Researcher: The target is a HicA family addiction module toxin from the Patescibacteria group: MPKLPIVMPGKVVKALKRAGFIKARQTGSHLILWHPETKTTVSIPIHPKTLKKGLLSGIIKESNLTLEEFLKLL

The starting antibody Fv, numbered sequentially along each chain, is: VH: EVQLVQSGAEVKKPGSSVKVSCKASGGTFENAQFSWVRQAPGQGLEWMGVITFDVRFANYAQKFQGRVTITADESTSTAYMELSSLRSEDTAVYYCARRGEPTAAIGSWGQGTLVTVSS VL: NFMLTQPHSVSESPGKTVTISCTRSSGNVGNFQFQWYQQRPGSAPTTVIYEDSKRPSGVPDRFSGSIDSSSNSASLTISGLKTEDEADYYCQSGDRIANTYVFGGGTKLTVL

Backbone model:
Amino acid sequence: MPKLPIVMPGKVVKALKRAGFIKARQTGSHLILWHPETKTTVSIPIHPKTLKKGLLSGIIKESNLTLEEFLKLL
Amino acid sequence: EVQLVQSGAEVKKPGSSVKVSCKASGGTFENAQFSWVRQAPGQGLEWMGVITFDVRFANYAQKFQGRVTITADESTSTAYMELSSLRSEDTAVYYCARRGEPTAAIGSWGQGTLVTVSS
Amino acid sequence: NFMLTQPHSVSESPGKTVTISCTRSSGNVGNFQFQWYQQRPGSAPTTVIYEDSKRPSGVPDRFSGSIDSSSNSASLTISGLKTEDEADYYCQSGDRIANTYVFGGGTKLTVL
Repeated sequence: MPKLPIVMPGKVVKALKRAGFIKARQTGSHLILWHPETKTTVSIPIHPKTLKKGLLSGIIKESNLTLEEFLKLL
Repeated sequence: EVQLVQSGAEVKKPGSSVKVSCKASGGTFENAQFSWVRQAPGQGLEWMGVITFDVRFANYAQKFQGRVTITADESTSTAYMELSSLRSEDTAVYYCARRGEPTAAIGSWGQGTLVTVSS
Repeated sequence: NFMLTQPHSVSESPGKTVTISCTRSSGNVGNFQFQWYQQRPGSAPTTVIYEDSKRPSGVPDRFSGSIDSSSNSASLTISGLKTEDEADYYCQSGDRIANTYVFGGGTKLTVL
């Protein structure tokens, strides 16, 4: 049973870019990524702490990735 | 506008390798993705794989997994595709193609590189 | 894990309208983006439609793209056909889970 990782926002952003997301825009506290092929957007809070697991789980779900797919992109 | 210039035509023997280059000029590379697409004589377009410039991550079509390596050199704005264990069926025009920000589409195609594999 | 199916060829007279279909074998077309590429003999492909219906700069407005959810297909429509429109046309779409592309088999357009 795969477990949610303990990861920094930067690692999540890199994993999503490996999945085909690109930067759409950035606010001061959030990076908005967009997947051109699936018309999907996700918002990633950018801060110097690991993401809370509930927030990470929500980001992975909104990105249309399974946890297993996400882990392969880390 | 991004322009893509590829290396020249190659003639190769079966079992050897080829490495094709694709130099990009213009545009930005923050979101750049470079795909390699081939076209055998009289045939359609076949996607081989992609590299995401920003994170140096390559993903390959299953058919080519294990034979293709796609790399990039940001300092020279150049993407590379290397195909090993060449067979006569690999005779094709090889295109590099760039998807640029913010569009989903390939915005630029290279001129193509003919690779002929003959004994 | 999907295929894009196009007719092998279509033909129509100058001045008329032609539509080239691209049927996606799985996944709802409304959840994905579709692109169309034109390739003249001896030349690299060029983009004529992106993001289902948008035209790059320099592509005439007689080229249009659309999505039909009932047939799970994308379409390229060319009105006011000109002889220079004679080319091969490819649709392209991607998958949700990887940075992968799929091309349709291509359609040869003949302008008679």

Every structure and binding outcome discussed here is computed, not measured.

What does VH N31S/F57L do?

Modeller: It is predicted to bind much more weakly. Originally, VH N31 rests against target I22 and hydrogen-bonds to the K23 backbone, while VH F57 contacts target R18 and L73. Smaller side chains may loosen both patches, but the variant cannot be placed reliably.

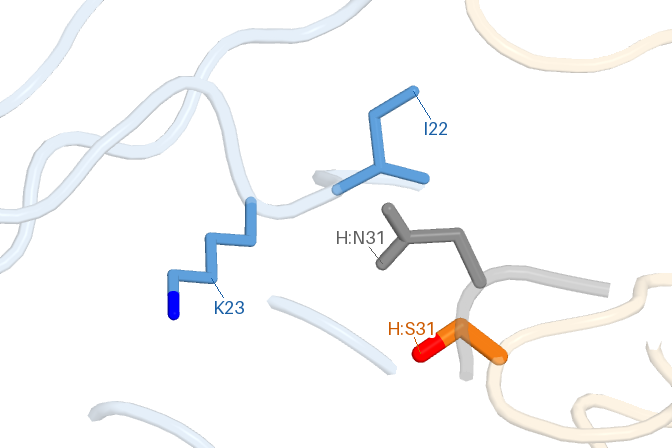
VH N31S beside target I22 and K23, with the old side chain gray, the new one orange and target residues blue. The close-ups each come from a single predicted structure, whose polar contacts are dashed; the discussion ignores those that don't recur across predictions.

Researcher: What about VH N31F/F57E/E101D?

Modeller: Predicted binding is much weaker, with an uncertain pose. VH 31 loses its hydrogen-bonding amide, and VH 57 trades a ring suited to target L73 for a charge. VH E101 has no consistent contact, though the three effects cannot be separated.

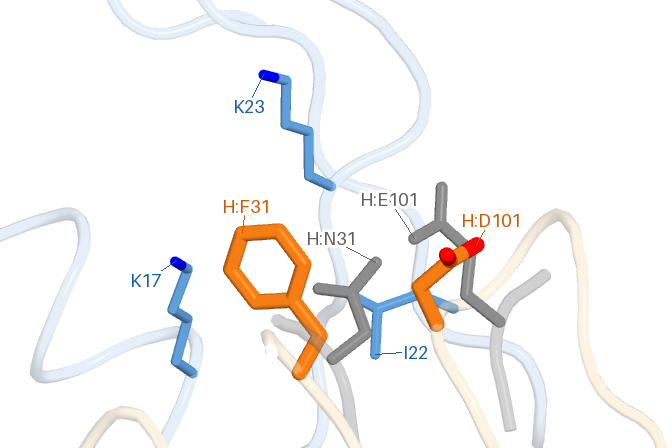
VH N31F/E101D overlaid on the earlier pose, with target K17, I22 and K23.

Researcher: And VH D54K alone?

Modeller: It is predicted to bind more weakly. VH D54 forms a salt bridge with target K17, so lysine probably replaces attraction with repulsion, although no dependable pose shows this.

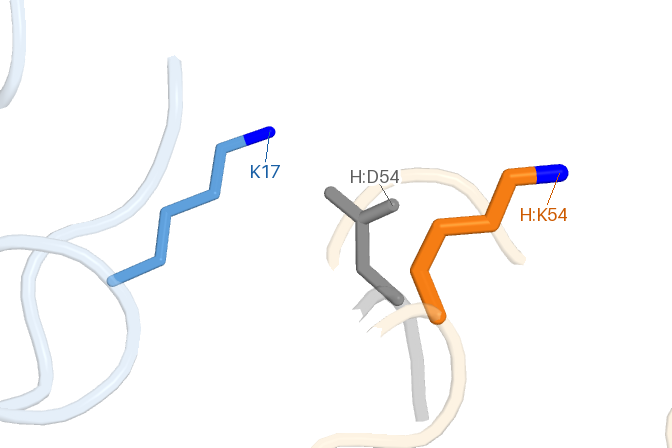
VH D54K with target K17.

Researcher: How does VH R99G fare?

Modeller: Much weaker binding is predicted, and the pose is unresolved. VH R99 only grazes target G20 and P36, which hardly explains the loss. Glycine might leave CDR-H3 too flexible.

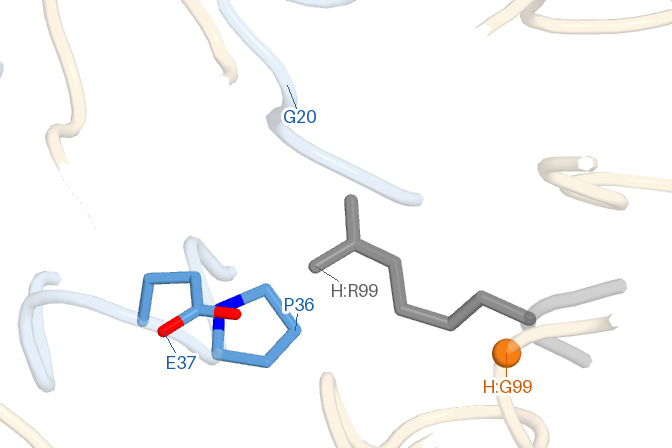
VH R99G with target G20, P36 and E37.

Researcher: What about VH N31F with VL F32E/D52K?

Modeller: This variant is predicted to bind much more weakly. In the starting design, VL F32 lies against target T38 and VL D52 pairs with target K39. Losing that ring, reversing that charge or removing the VH N31 amide could each matter, but the new contacts are uncertain.

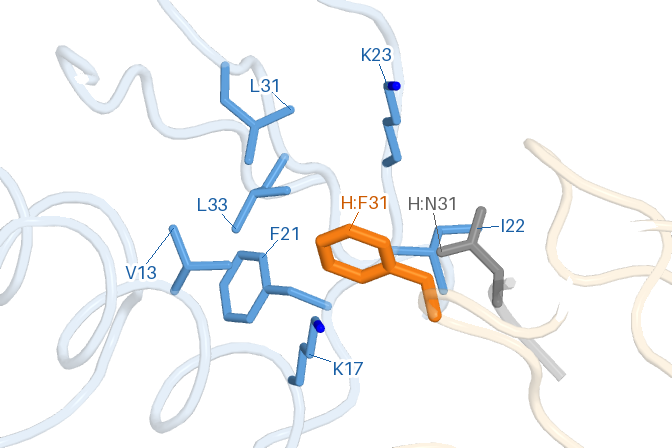
VH N31F with target residues including K17, I22 and K23.

Researcher: And VH N31R/D54Y with VL Y101R?

Modeller: Binding is expected to be much weaker, with no trustworthy pose. The VH mutations remove the groups that bond to target K23 and K17, while VL Y101 only brushes target E37 beforehand. The starting design remains the best so far.

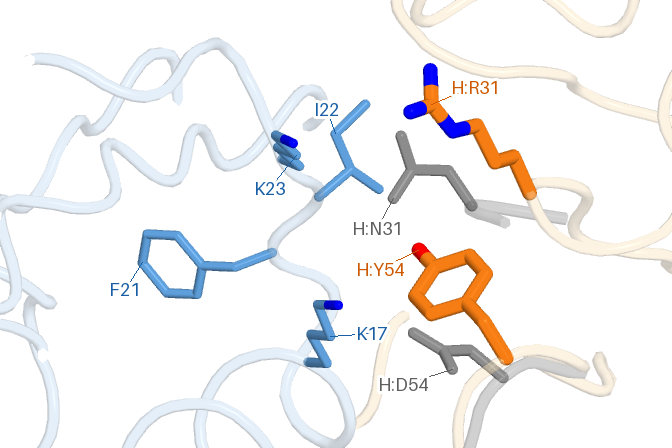
VH N31R/D54Y with target K17, F21, I22 and K23.

Researcher: What does VL Q33V/A98I do?

Modeller: It is predicted to bind more tightly and becomes the best design so far. In CDR-L1, V33 keeps the backbone hydrogen bond to target E37 and the contact with K39, and adds packing against E37. In CDR-L3, I98 lightly reaches target R18 as well as A19. Either nonpolar side chain may improve the fit.

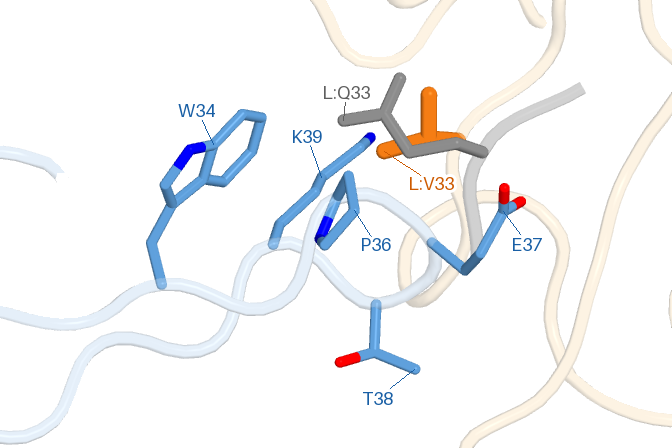
VL Q33V with target residues including E37, T38 and K39.

Researcher: From there, what about VH V55R with VL S93R/G94R?

Modeller: The prediction is much weaker binding, without a settled pose. VH V55 sits against target K14 and K17, where arginine could be repelled. VL S93 skims target E37 and the VL G94 backbone bonds to it, so two bulky arginines may crowd that site.

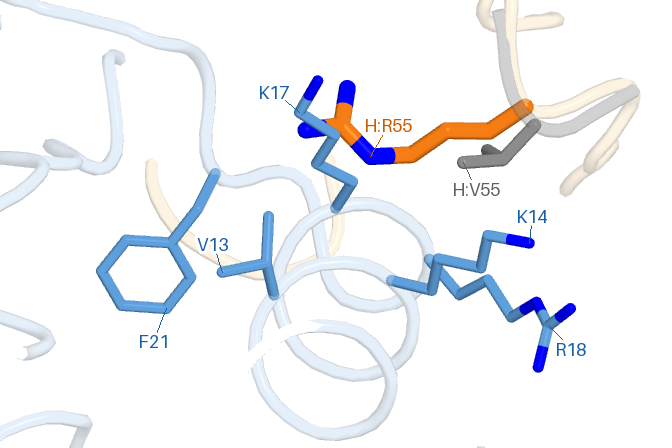
VH V55R overlaid on the earlier pose, near target K14, K17 and R18.

Researcher: And VH Q33G?

Modeller: It is predicted to bind more weakly. Light contacts with target G20 and I22 disappear, and VH F57 leaves target L73. A new hydrogen bond from the VH P102 backbone to target W34 apparently fails to compensate.

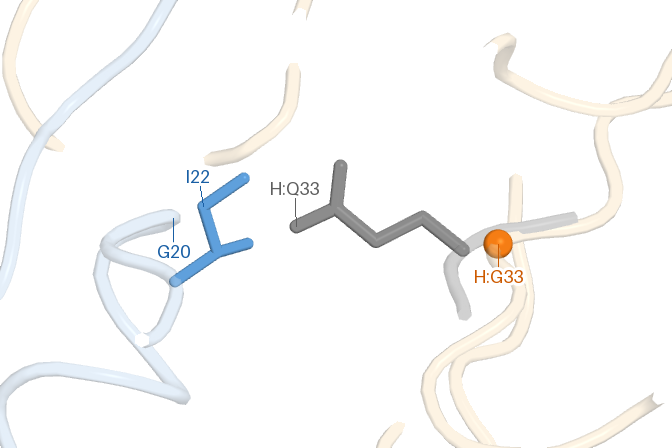
VH Q33G with target G20 and I22.

Researcher: How about VH R99K/E101D?

Modeller: Predicted binding weakens. In the best design so far, VH R99 forms a salt bridge with target E37, and lysine preserves it. However, VH 101 loses its faint contact with target I22, VH P102 settles there, and VH A104 leaves target P36. This suggests that side-chain shape matters in CDR-H3 even when charge is unchanged.

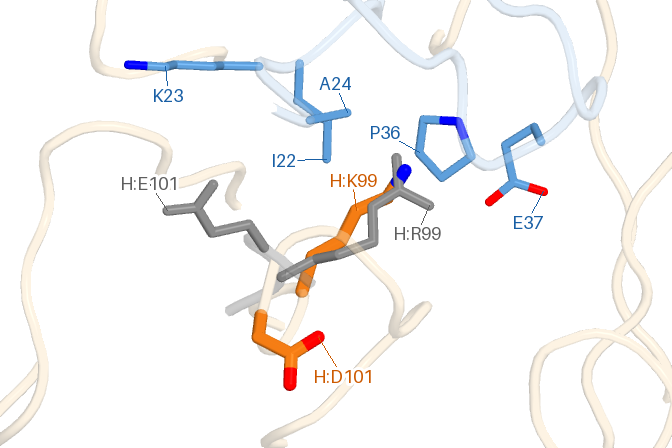
VH R99K/E101D with target residues including I22, P36 and E37.

Researcher: What does VL Y101R do alone?

Modeller: It is predicted to bind more tightly and is carried forward. Arginine keeps tyrosine's packing against target E37 and adds a salt bridge, the likely benefit. VH Q33 also gains a hydrogen bond to the target G20 backbone, and VL N99 meets target A19. The earlier loss involving this mutation therefore probably reflects its VH partners, though the background differs.

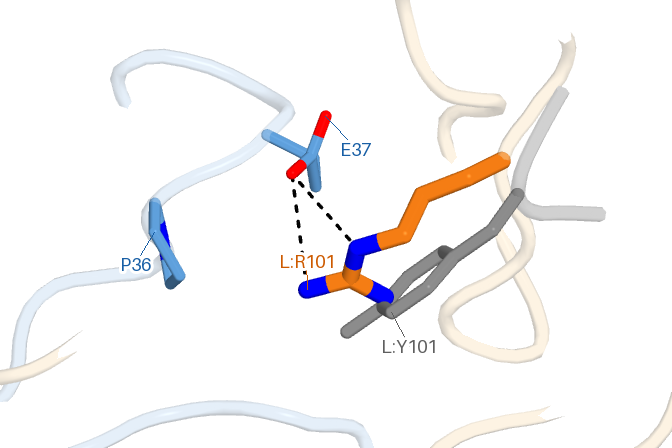
VL Y101R with target P36 and E37.

Researcher: And VL T100N?

Modeller: Predicted binding is about the same, so it is not adopted here. Neither residue contacts the target consistently. Changes elsewhere may cancel out: for example, the VL R96 backbone gains a hydrogen bond to target H35, while VH Q33 loses its bond to target G20.

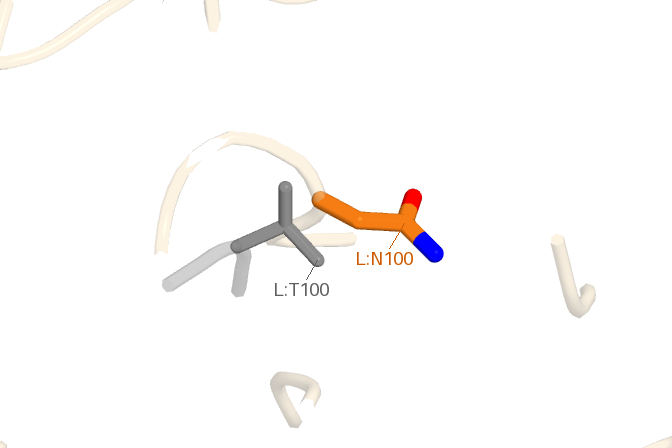
VL T100N, with no target residue close enough to draw.

Researcher: What about VH F34D/P102N with VL D52N?

Modeller: Tighter binding is predicted, making this the best design so far. VL 52 gives up its salt bridge to target K39 and VL E51 takes over, while two CDR-L1 backbone bonds to that lysine disappear. VH A104 gains packing against target E37. VH 34 has no steady contact and VH 102 only faint ones, so no single mutation earns the credit.

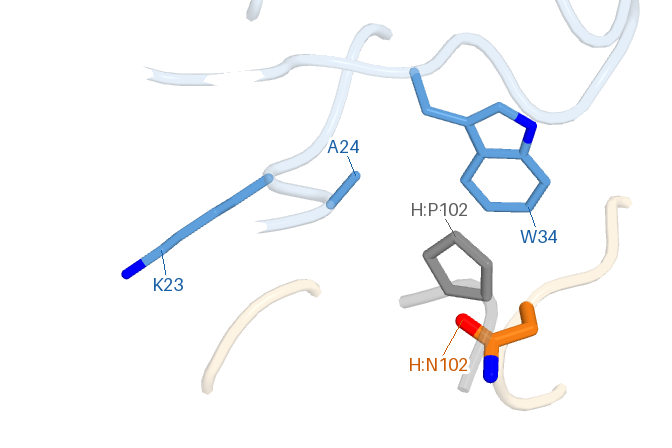
VH P102N with target K23, A24 and W34.

Researcher: How does VH N31D/A104G with VL F34V compare?

Modeller: It is predicted to bind about as tightly and is set aside. VH D31 still meets target I22 but loses K23, VH G104 gives up close packing on target P36 and E37, and VL 34 stays off the interface. The contacts do not explain why these losses are tolerated.

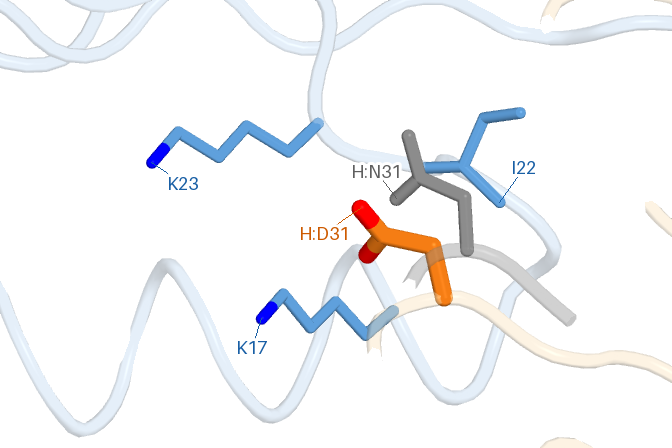
VH N31D with target K17, I22 and K23.

Researcher: And VH N102P with VL T100N?

Modeller: This pair is predicted to bind more tightly, and both mutations are kept. The restored proline brushes target I22, W34 and P36, whereas asparagine brushes W34 and K39. VL N100 makes no steady contact, but VL I97 gains target A19. Proline may stiffen CDR-H3, though its effect is not isolated.

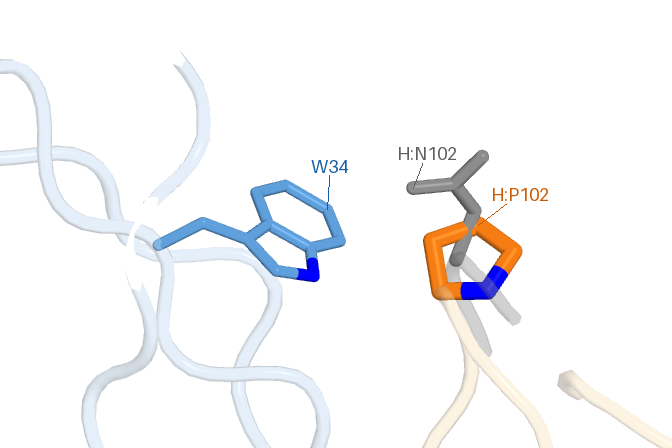
VH N102P with target W34.

Researcher: What about VH P102L with VL E51D?

Modeller: Predicted binding is essentially unchanged, and neither is kept. VH L102 sits more firmly against target W34, while the shorter VL D51 loses the salt bridge to target K39. The gain and loss may balance.

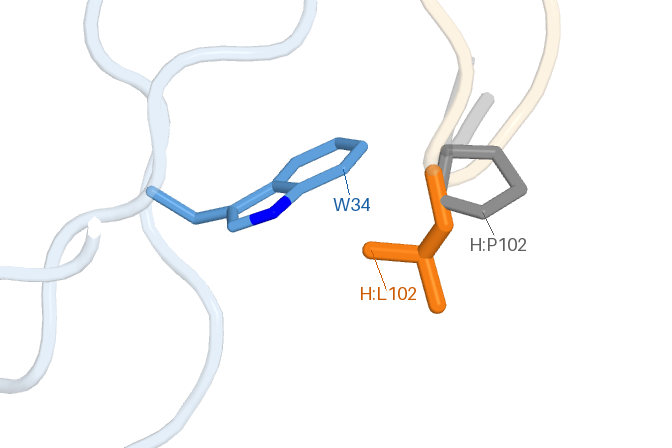
VH P102L with target W34.

Researcher: What does VL I98A do?

Modeller: It is predicted to bind more weakly. In the best design so far, VL I98 shares a backbone hydrogen bond with target A19 and nestles against A19 and G20. Alanine keeps only the bond, and neighbouring VL I97 also loses target A19, suggesting that isoleucine's nonpolar bulk is useful.

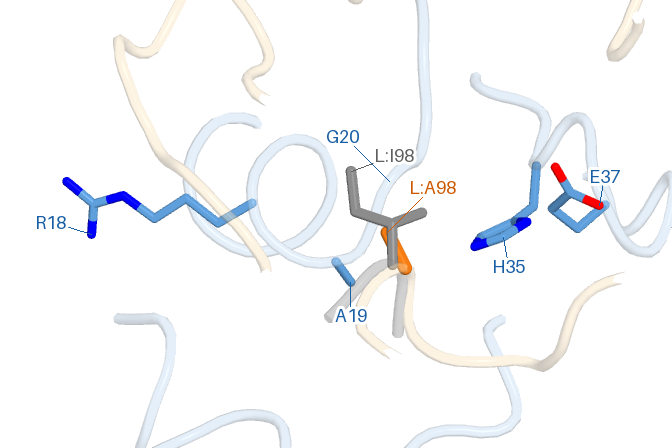
VL I98A with target residues including R18, A19 and G20.

Researcher: And VL F32N/S93I?

Modeller: Weaker binding is predicted. VL N32 only skims target E37 and T38, whereas phenylalanine lies firmly against T38, and VL E51 loses its packing against target K39. VL 93 grazes target E37 either way. The missing ring is a plausible cause, but isoleucine may contribute.

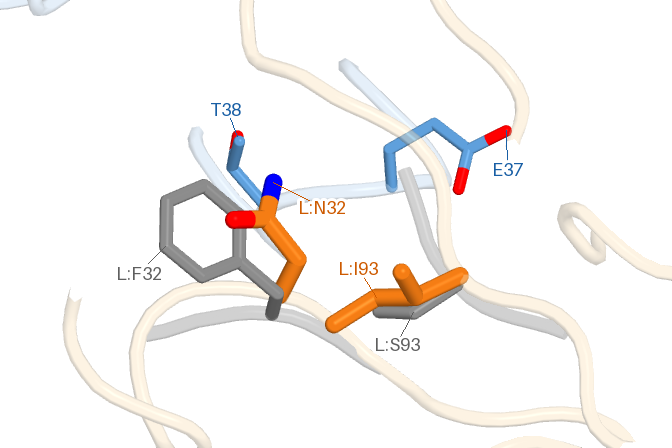
VL F32N/S93I with target E37 and T38.

Researcher: Which design is best overall?

Modeller: The one carrying VH F34D and VL Q33V/D52N/A98I/T100N/Y101R. It has a confidently modelled interface and is predicted to bind much more tightly than the start: VH: EVQLVQSGAEVKKPGSSVKVSCKASGGTFENAQDSWVRQAPGQGLEWMGVITFDVRFANYAQKFQGRVTITADESTSTAYMELSSLRSEDTAVYYCARRGEPTAAIGSWGQGTLVTVSS VL: NFMLTQPHSVSESPGKTVTISCTRSSGNVGNFVFQWYQQRPGSAPTTVIYENSKRPSGVPDRFSGSIDSSSNSASLTISGLKTEDEADYYCQSGDRIINNRVFGGGTKLTVL

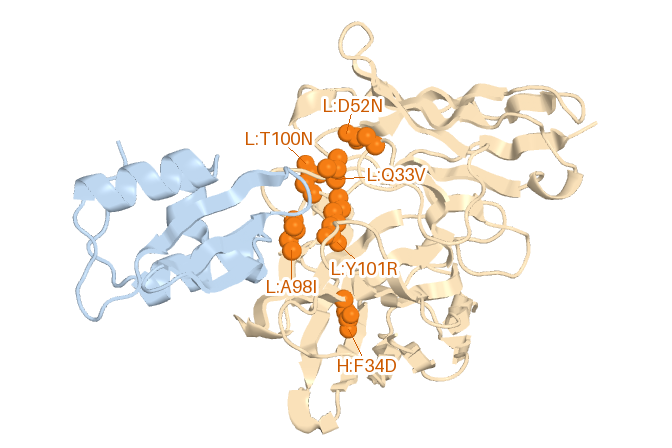
The final complex, with the target pale blue, the binder pale orange and side chains that differ from the start as orange spheres.

Researcher: What does this target want from a binder?

Modeller: The predictions favor complementary charges: acidic VH E30, VH D54 and VL E51 facing target K23, K17 and K39, respectively, and VL R101 and R96 facing target E37 and E69.

They also favor nonpolar packing: VH V55 on target K14 and K17, VH F57 on target R18 and L73, VL F32 and V33 along target E37 to K39, and VL I97 and I98 around target A19. VH N31 supplies an amide for the target K23 backbone, although a variant with aspartate there holds level. VH Q33 and R99 are best retained.

The predictions argue against lysine at VH 54, glycine at VH 33 or 99, and alanine at VL 98. Less certainly, since these mutations come in combinations, they discourage removing either aromatic ring or crowding VH 55 and VL 93 and 94 with arginines.